The target was an ASCH domain-containing protein from Rhodobacterales, with this sequence: MVAYNFLPEFSAAIQAGEKWSTIRPNGKRAHARAGQELQLYTGMRSPRCALLLRVPCAAAMPIEIHRDAAYVNGERRDNPAYFETLAAMEGFANFGNMQAWFDRRYGLPVLDFTQIKWAWATRIEGDAA

The binder was a nanobody (VHH) that began as: EVQLVESGGGVVQPGRSLRLSCAASGFFIRFWRMHWVRQAPGKGLEWIGNINRIGITEYNPSLKSLVTISRDDSTNTLYLQMNSLRAEDTAIYYCARGDPGVYHDISGFNYWGKGTLVTVSS

A model of the two together, with the target as the first chain:
């Protein structure tokens, strides 16, 4: 299984199924692959740590975010409706807000990132036996 | 550009039914929580209900028996079916797109249509 930590502002959208992907920089540890269990947390390494969702990874794909396009698995996407879909998946009110968030945190363009996706309907709702 | 355009309003007699449409462009409604809200003359905004991306609906308890929200993903259109209309249902009806994680707090809606007027009059 692979764990991901989220800022508290994403908690409601994750639990409601209104955020179903995360875009993360690549590092020394590999990101989740399709079929691996994701455990999505807020407040990791704090007393406020809470499990938001357990769900299988549906897909993980290389992604770049530029000011005027995204590249998903190397394919350029610049359709405004796709940008709004990406914003929805990531739990942002619109693409402009998402773009500004990534610019502030990492600087645009973001390169060498992975989009990890899940399907809320496949969530694991019980405790493990 | 995100746009929402309501239609189907007009003058109807009490007891009749009416279906309102909200045509969306610039985004796909299937990925967003979509709401209907109304404003009667001289009154504040009243939340009617929503439909989430999975197709689950939620309604204002006072209106639940009178309304049905649905959508057609292939035409990118949101619907409000209203039955047994009364004079008190006279209002401007708006569709709106909700932000992720914003349940039915109207103050959190970023995108609204211009509204369609429904007048229930004998």
């Amino acid at each position: 299984m692979v764990a991901y930590n989220f800022l508290p502002e994403f908690s409601a959208a994750i639990q409601a199924g209104e955020k179903w992907s995360t875009i993360r920089p690549n590092g020394k540890r590999a990101h989740a692959r399709a079929g691996q269990e994701l455990q999505l947390y807020t407040g990791m390494r704090s007393p406020r740590c809470a499990l938001l969702l357990r769900v299988p990874c549906a897909a993980a794909m290389p992604i770049e975010i530029h000011r005027d396009a995204a590249y998903v698995n190397g394919e350029r996407r610049d359709n405004p409706a796709y940008f709004e879909t990406l914003a929805a998946m990531e739990g942002f009110a619109n693409f402009g807000n998402m773009q500004a968030w990534f610019d502030r945190r990492y600087g645009l363009p973001v390169l060498d990132f992975t989009q990890i996706k899940w399907a809320w309907a496949t969530r694991i709702e019980g405790d493990a036996a | 550009e995100v746009q929402l355009v309501e239609s189907g309003g007009g003058v109807v007699q009490p007891g009749r039914s009416l279906r309102l449409s909200c045509a969306a462009s610039g985004f796909f409604i299937r990925f967003w929580r979509m709401h209907w809200v109304r404003q009667a003359p001289g009154k504040g905004l009243e939340w009617i209900g929503n439909i989430n991306r999975i197709g689950i609906t939620e309604y204002n308890p006072s209106l639940k028996s009178l309304v049905t929200i649905s959508r057609d993903d292939s035409t990118n259109t949101l619907y409000l079916q209203m039955n047994s209309l009364r004079a008190e249902d006279t209002a401007i009806y708006y569709c709106a797109r909700g932000d992720p994680g914003v349940y039915h707090d109207i103050s959190g809606f970023n995108y609204w249509g211009k509204g369609t007027l429904v007048t229930v009059s004998s």

The site on the target combined a helical stretch, including Ala81, Glu84, Thr85 and Ala88, with loop residues Gly17, Glu18, Trp20, Gly91 to Asn94, and Trp120. Residues were numbered sequentially along each chain, not by an antibody scheme. All structures and outcomes here were predictions from a structural model, unverified by experiment. Each design was built on and compared with the incumbent, the best design up to that point.

Applied to this binder, lysine in place of Arg53 with valine in place of Ile54 was predicted to be highly detrimental to binding. In CDR2, Arg53 had hydrogen-bonded to the backbone of target Gly17 and lain against Trp20, while Ile54 met target Trp120. The variant had no reliable bound pose, and the two substitutions could not be judged separately.

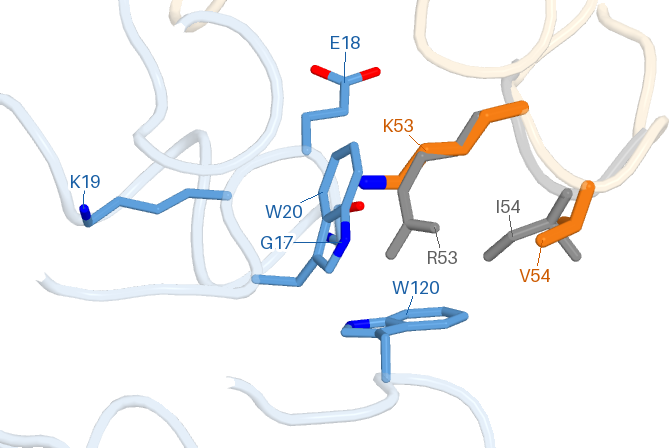
Lysine in place of Arg53 and valine in place of Ile54, overlaid on the incumbent's pose, with old side chains gray, new ones orange, and target residues including Gly17, Trp20 and Trp120 blue. These views use one predicted model apiece and draw its polar contacts as dashes; the text follows the consensus of the predictions, so the two can differ.

The substitutions of threonine in place of Phe31 and glutamine in place of Arg53 greatly reduced predicted affinity. The CDR1 phenylalanine had rested on target Trp20 and Thr85, so both replaced residues had bordered the same tryptophan. Smaller polar groups may have covered it poorly, although no dependable complex emerged to show this.

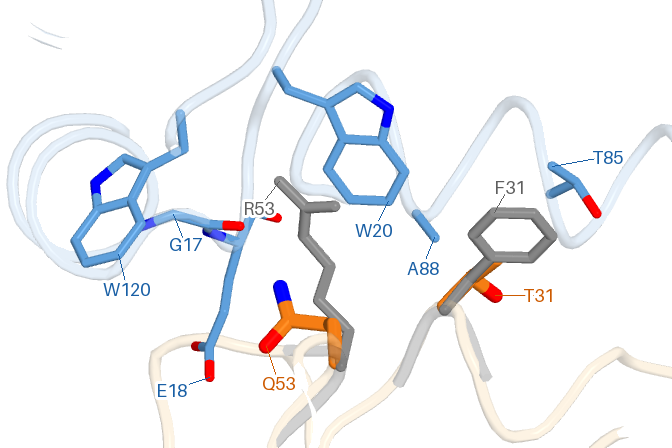
Threonine in place of Phe31 and glutamine in place of Arg53, overlaid near target Gly17, Trp20 and Thr85.

When it came to glycine in place of Arg53, modelled binding got far worse. The binder could not be placed with confidence. This single substitution suggested that the arginine mattered in itself, plausibly because its flat guanidinium group can donate hydrogen bonds while lying against an aromatic ring.

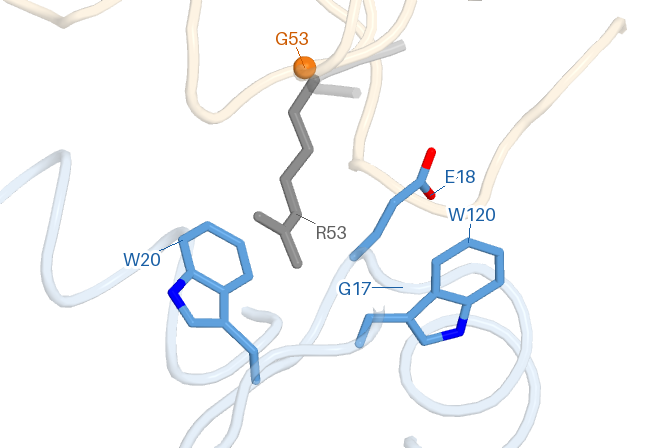
Glycine in place of Arg53, overlaid near target Gly17 and Trp20.

As for tryptophan in place of Ile54 with arginine in place of Pro100, the binder ended up binding much worse in the model. Pro100 in CDR3 had nestled against target Glu18, Gly91 and Phe92, where a long, charged side chain might not fit. With no trustworthy pose, crowding by the new tryptophan near target Trp120 remained possible too.

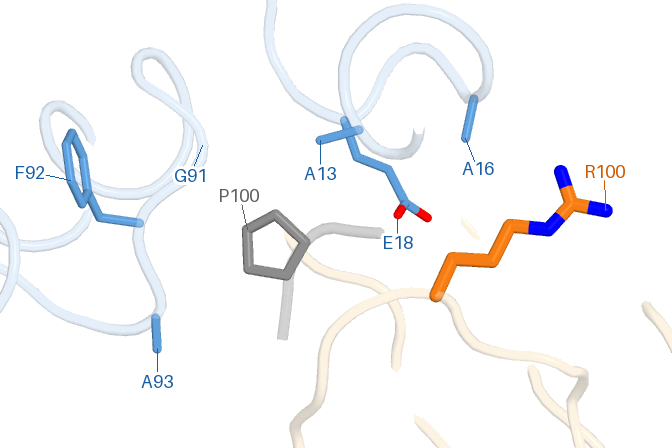
Arginine in place of Pro100, overlaid near target Glu18, Gly91 and Phe92.

In this binder, tyrosine in place of Arg97 with threonine in place of Asp99 sharply reduced predicted binding. In CDR3, Arg97 had formed a salt bridge with target Glu84 and a hydrogen bond to the backbone of Ala93, a residue that binder Asp99 also touched. Tyrosine could not supply that charge, one possible reason the pair yielded no credible complex.

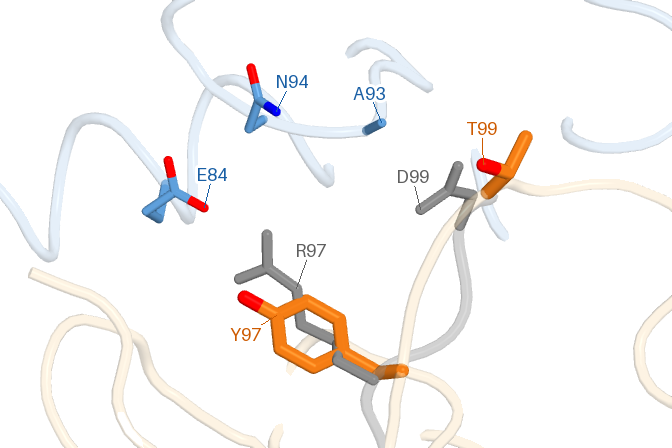
Tyrosine in place of Arg97 and threonine in place of Asp99, overlaid near target Glu84 and Ala93.

Applied alone, tyrosine in place of Asp99 was predicted to be very detrimental to binding. The short aspartate had sat against target Ala93. A large ring perhaps lacked room beside that loop, but the variant's placement was too uncertain to tell.

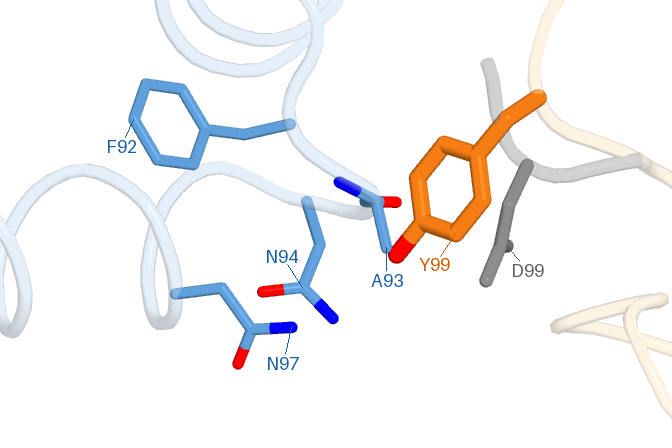
Tyrosine in place of Asp99, overlaid near target Phe92, Ala93 and Asn94.

The substitution of phenylalanine in place of Ile54 enhanced predicted affinity. The new ring kept the contact with target Trp120 and also reached Gly17. A hydrophobic side chain with more reach than isoleucine probably met the tryptophan better. This design became the incumbent.

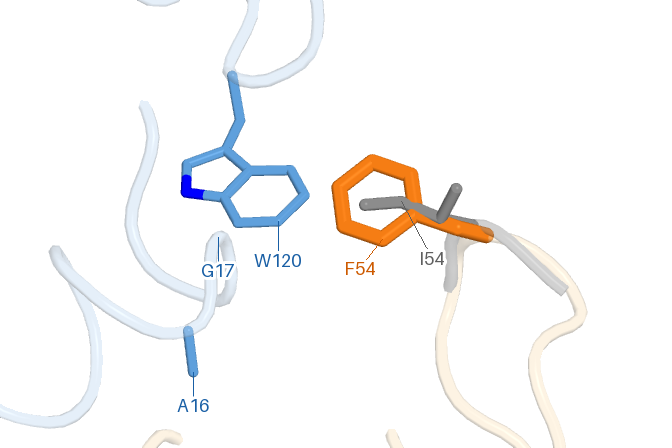
Phenylalanine in place of Ile54, with target Ala16, Gly17 and Trp120.

When it came to isoleucine in place of Phe31 with asparagine in place of Tyr111, computed binding got far worse. Tyr111 in CDR3 had both leaned on and hydrogen-bonded to target Asn94, while Phe31 covered target Trp20 and Thr85. Losing either aromatic surface could have explained the lack of a settled pose.

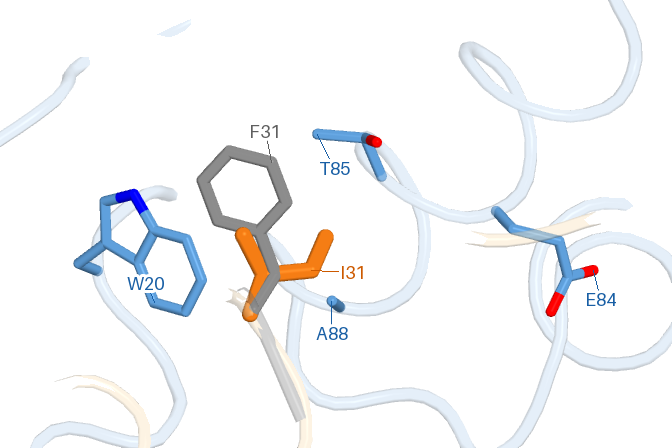
Isoleucine in place of Phe31, overlaid near target Trp20 and Thr85.

As for tyrosine in place of Gly26 with glutamate in place of Phe27, both in CDR1, predicted binding ended up much weaker. Gly26 had grazed target Pro80, Ala81 and Glu84, whereas the tyrosine found no lasting partner. Position 27 shifted from target Glu84 to Ala81, perhaps through repulsion between the glutamates. Binder Val2, Phe28 and Trp32 also lost their respective contacts with target Glu84, Ala81 and Ala93.

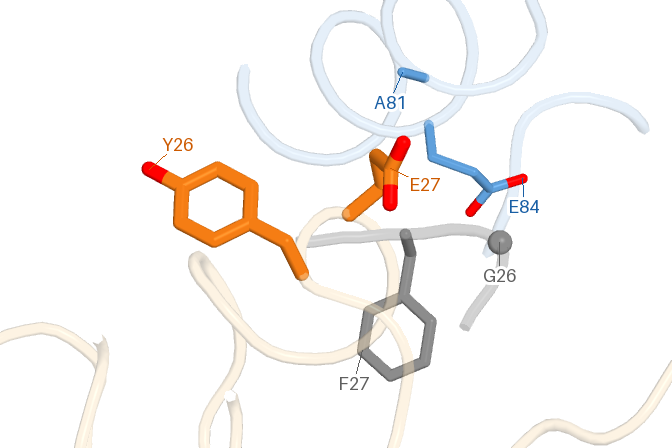
Tyrosine in place of Gly26 and glutamate in place of Phe27, with target Ala81 and Glu84.

In this binder, methionine in place of Phe28 with phenylalanine in place of Arg53 greatly reduced expected binding. Phe28 had rested on target Ala81. A ring at 53 might still have met target Trp20 but could not have donated arginine's hydrogen bond to Gly17. No reliable complex was obtained, and neither substitution was isolated.

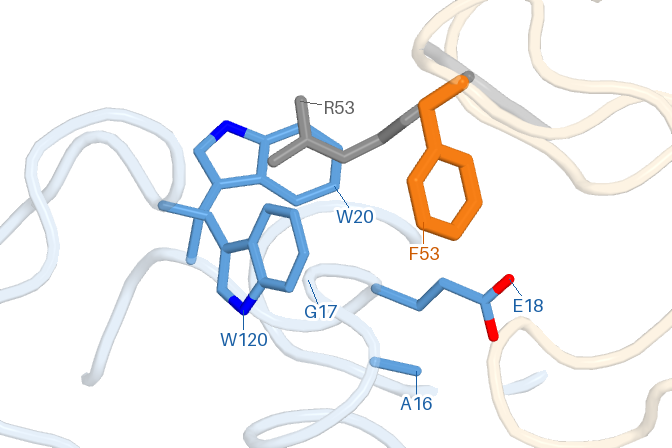
Phenylalanine in place of Arg53, overlaid near target Gly17 and Trp20.

Applied together, methionine in place of Gly26 and asparagine in place of Phe31 were predicted to be strongly detrimental to binding. The pose was unresolved. Added bulk beside the target helix or lost cover over target Trp20 could have been responsible. Phe31 had again been replaced alongside another residue, so its importance remained an inference.

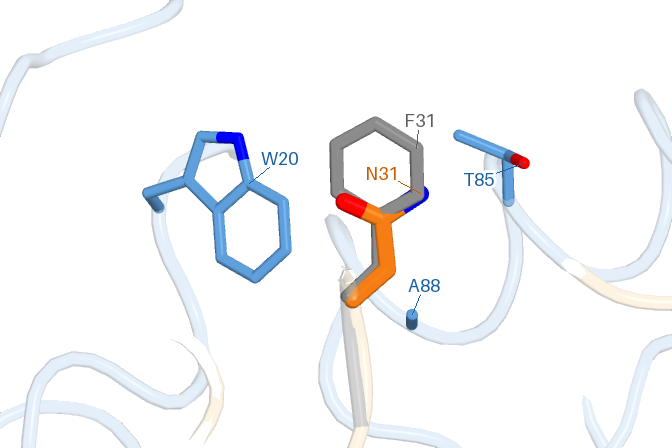
Asparagine in place of Phe31, overlaid near target Trp20, Thr85 and Ala88.

The substitution of proline in place of Phe28 steeply reduced predicted affinity. Where the phenyl ring had pressed on target Ala81, proline only brushed Ala81 and Thr85, and binder Trp32 lost its contact with target Glu84. Proline's smaller surface and constrained backbone probably loosened the fit of CDR1 along the helix.

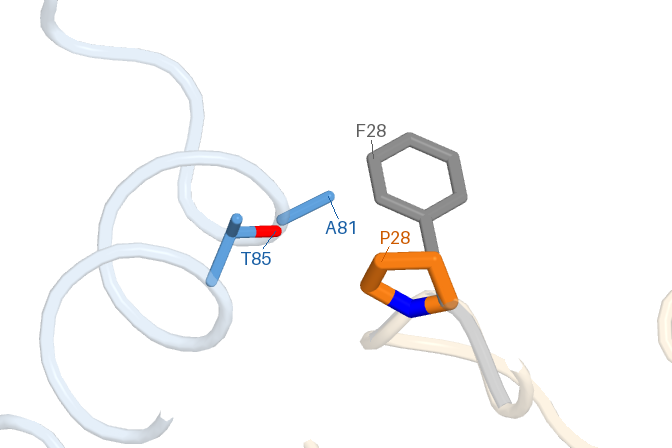
Proline in place of Phe28, with target Ala81 and Thr85.

When it came to methionine in place of Phe54, modelled binding stayed about where it was. Methionine kept the contact with target Trp120 but not Gly17, suggesting that hydrophobic reach toward the tryptophan mattered more than aromaticity or the glycine contact. The incumbent retained Phe54.

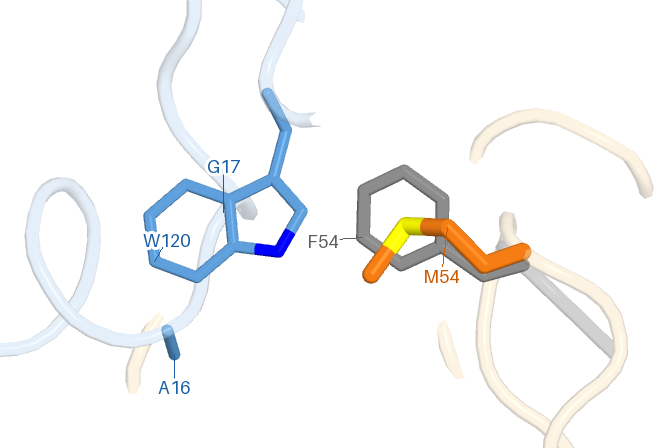
Methionine in place of Phe54, with target Ala16, Gly17 and Trp120.

As for lysine in place of Gly101, the binder ended up with far worse predicted binding. This CDR3 glycine had hydrogen-bonded through its backbone to target Glu18. Although lysine offered a complementary charge, no convincing pose resulted, perhaps because the loop needed glycine's small size or backbone freedom to approach so closely.

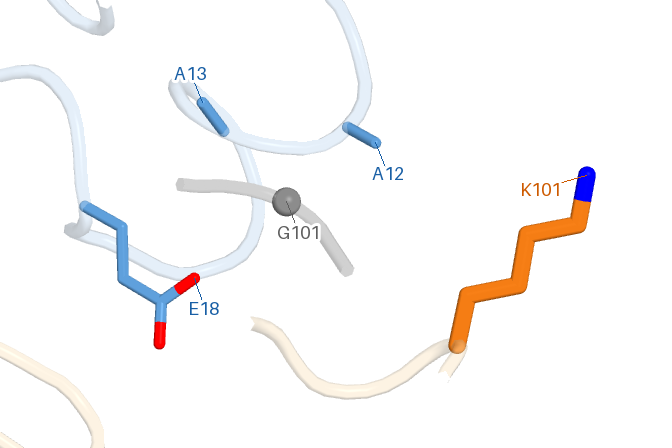
Lysine in place of Gly101, overlaid near target Ala12, Ala13 and Glu18.

In this binder, threonine in place of Val102 with leucine in place of Phe109 boosted predicted binding. Position 102 only skimmed target Glu18 before and after, and neither residue at 109 made a persistent target contact, so the contacts did not explain the gain. Both CDR3 substitutions passed into the incumbent, their separate contributions unknown.

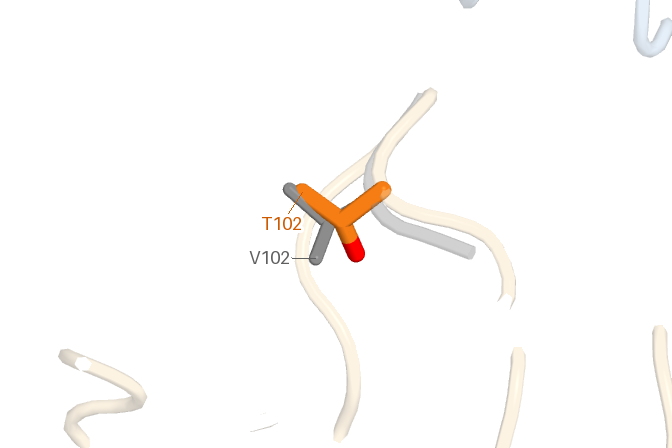
Threonine in place of Val102, with no target residue near enough to be drawn.

Applied to this binder, leucine in place of Pro100 was predicted to be severely detrimental to binding. Proline had fitted against target Gly91 and Phe92, and the variant could not be positioned reliably. Hydrophobicity alone seemed insufficient, pointing to proline's compact shape or its restraint of the loop.

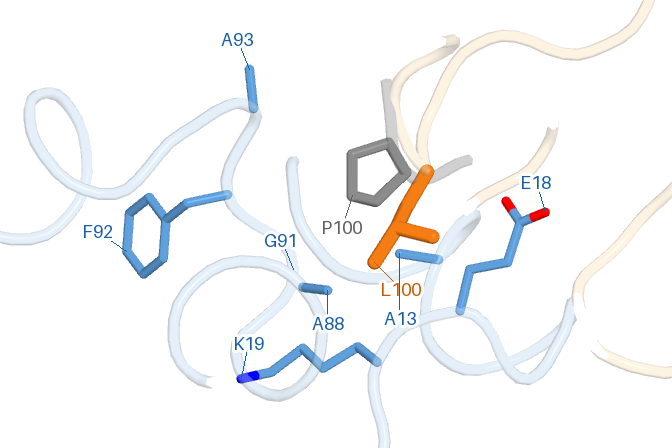
Leucine in place of Pro100, overlaid near target Glu18, Gly91 and Phe92.

The substitution of isoleucine in place of Asp99 enhanced computed affinity. Isoleucine preserved the contact with target Ala93, and binder Asn110 gained a hydrogen bond to that residue's backbone. A medium-sized nonpolar side chain probably suited the alanine's methyl group better than a carboxylate did, without tyrosine's bulk. The substitution was kept.

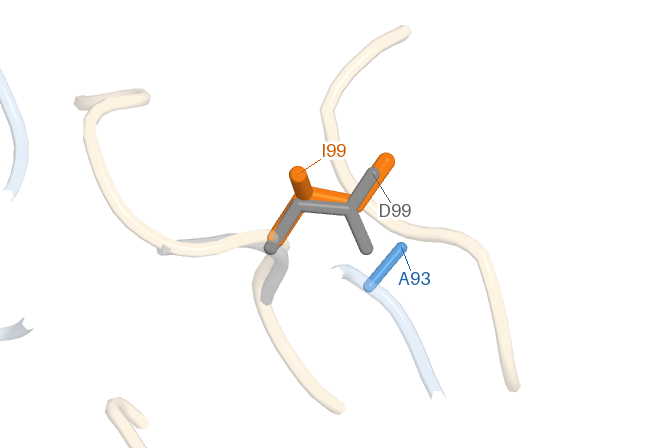
Isoleucine in place of Asp99, with target Ala93.

The best design overall carried phenylalanine in place of Ile54, isoleucine in place of Asp99, threonine in place of Val102 and leucine in place of Phe109. It was predicted to bind far better than the starting nanobody, with a confidently modelled interface. Its sequence was: EVQLVESGGGVVQPGRSLRLSCAASGFFIRFWRMHWVRQAPGKGLEWIGNINRFGITEYNPSLKSLVTISRDDSTNTLYLQMNSLRAEDTAIYYCARGIPGTYHDISGLNYWGKGTLVTVSS

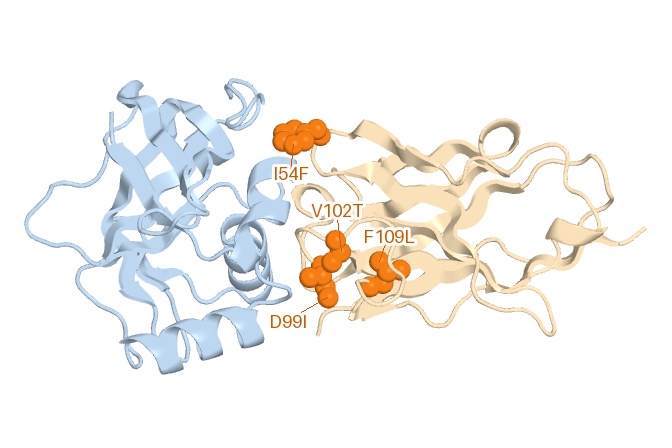
The whole final complex, with the target pale blue, the binder pale orange and side chains differing from the start as orange spheres.

Taken together, the predictions favored an aromatic CDR1, with binder Phe27, Phe28, Phe31 and Trp32 spread over the target helix and Trp20, although only Phe28 was tested alone. In CDR2 they favored arginine at 53, for target Gly17 and Trp20, and a long hydrophobic side chain at 54, phenylalanine or methionine, for target Trp120. In CDR3 they preferred isoleucine at 99 against target Ala93, followed by compact Pro100 and Gly101, and, for unclear reasons, the pair Thr102 and Leu109. The best interface also matched binder Arg33 and Arg97 with target Glu18 and Glu84 in salt bridges, and binder Asn110 and Tyr111 with target Ala93 and Asn94 in hydrogen bonds. The predictions argued against replacing Arg53, stripping rings from CDR1, or putting bulkier residues at binder positions 99 to 101, namely tyrosine, leucine and lysine in turn.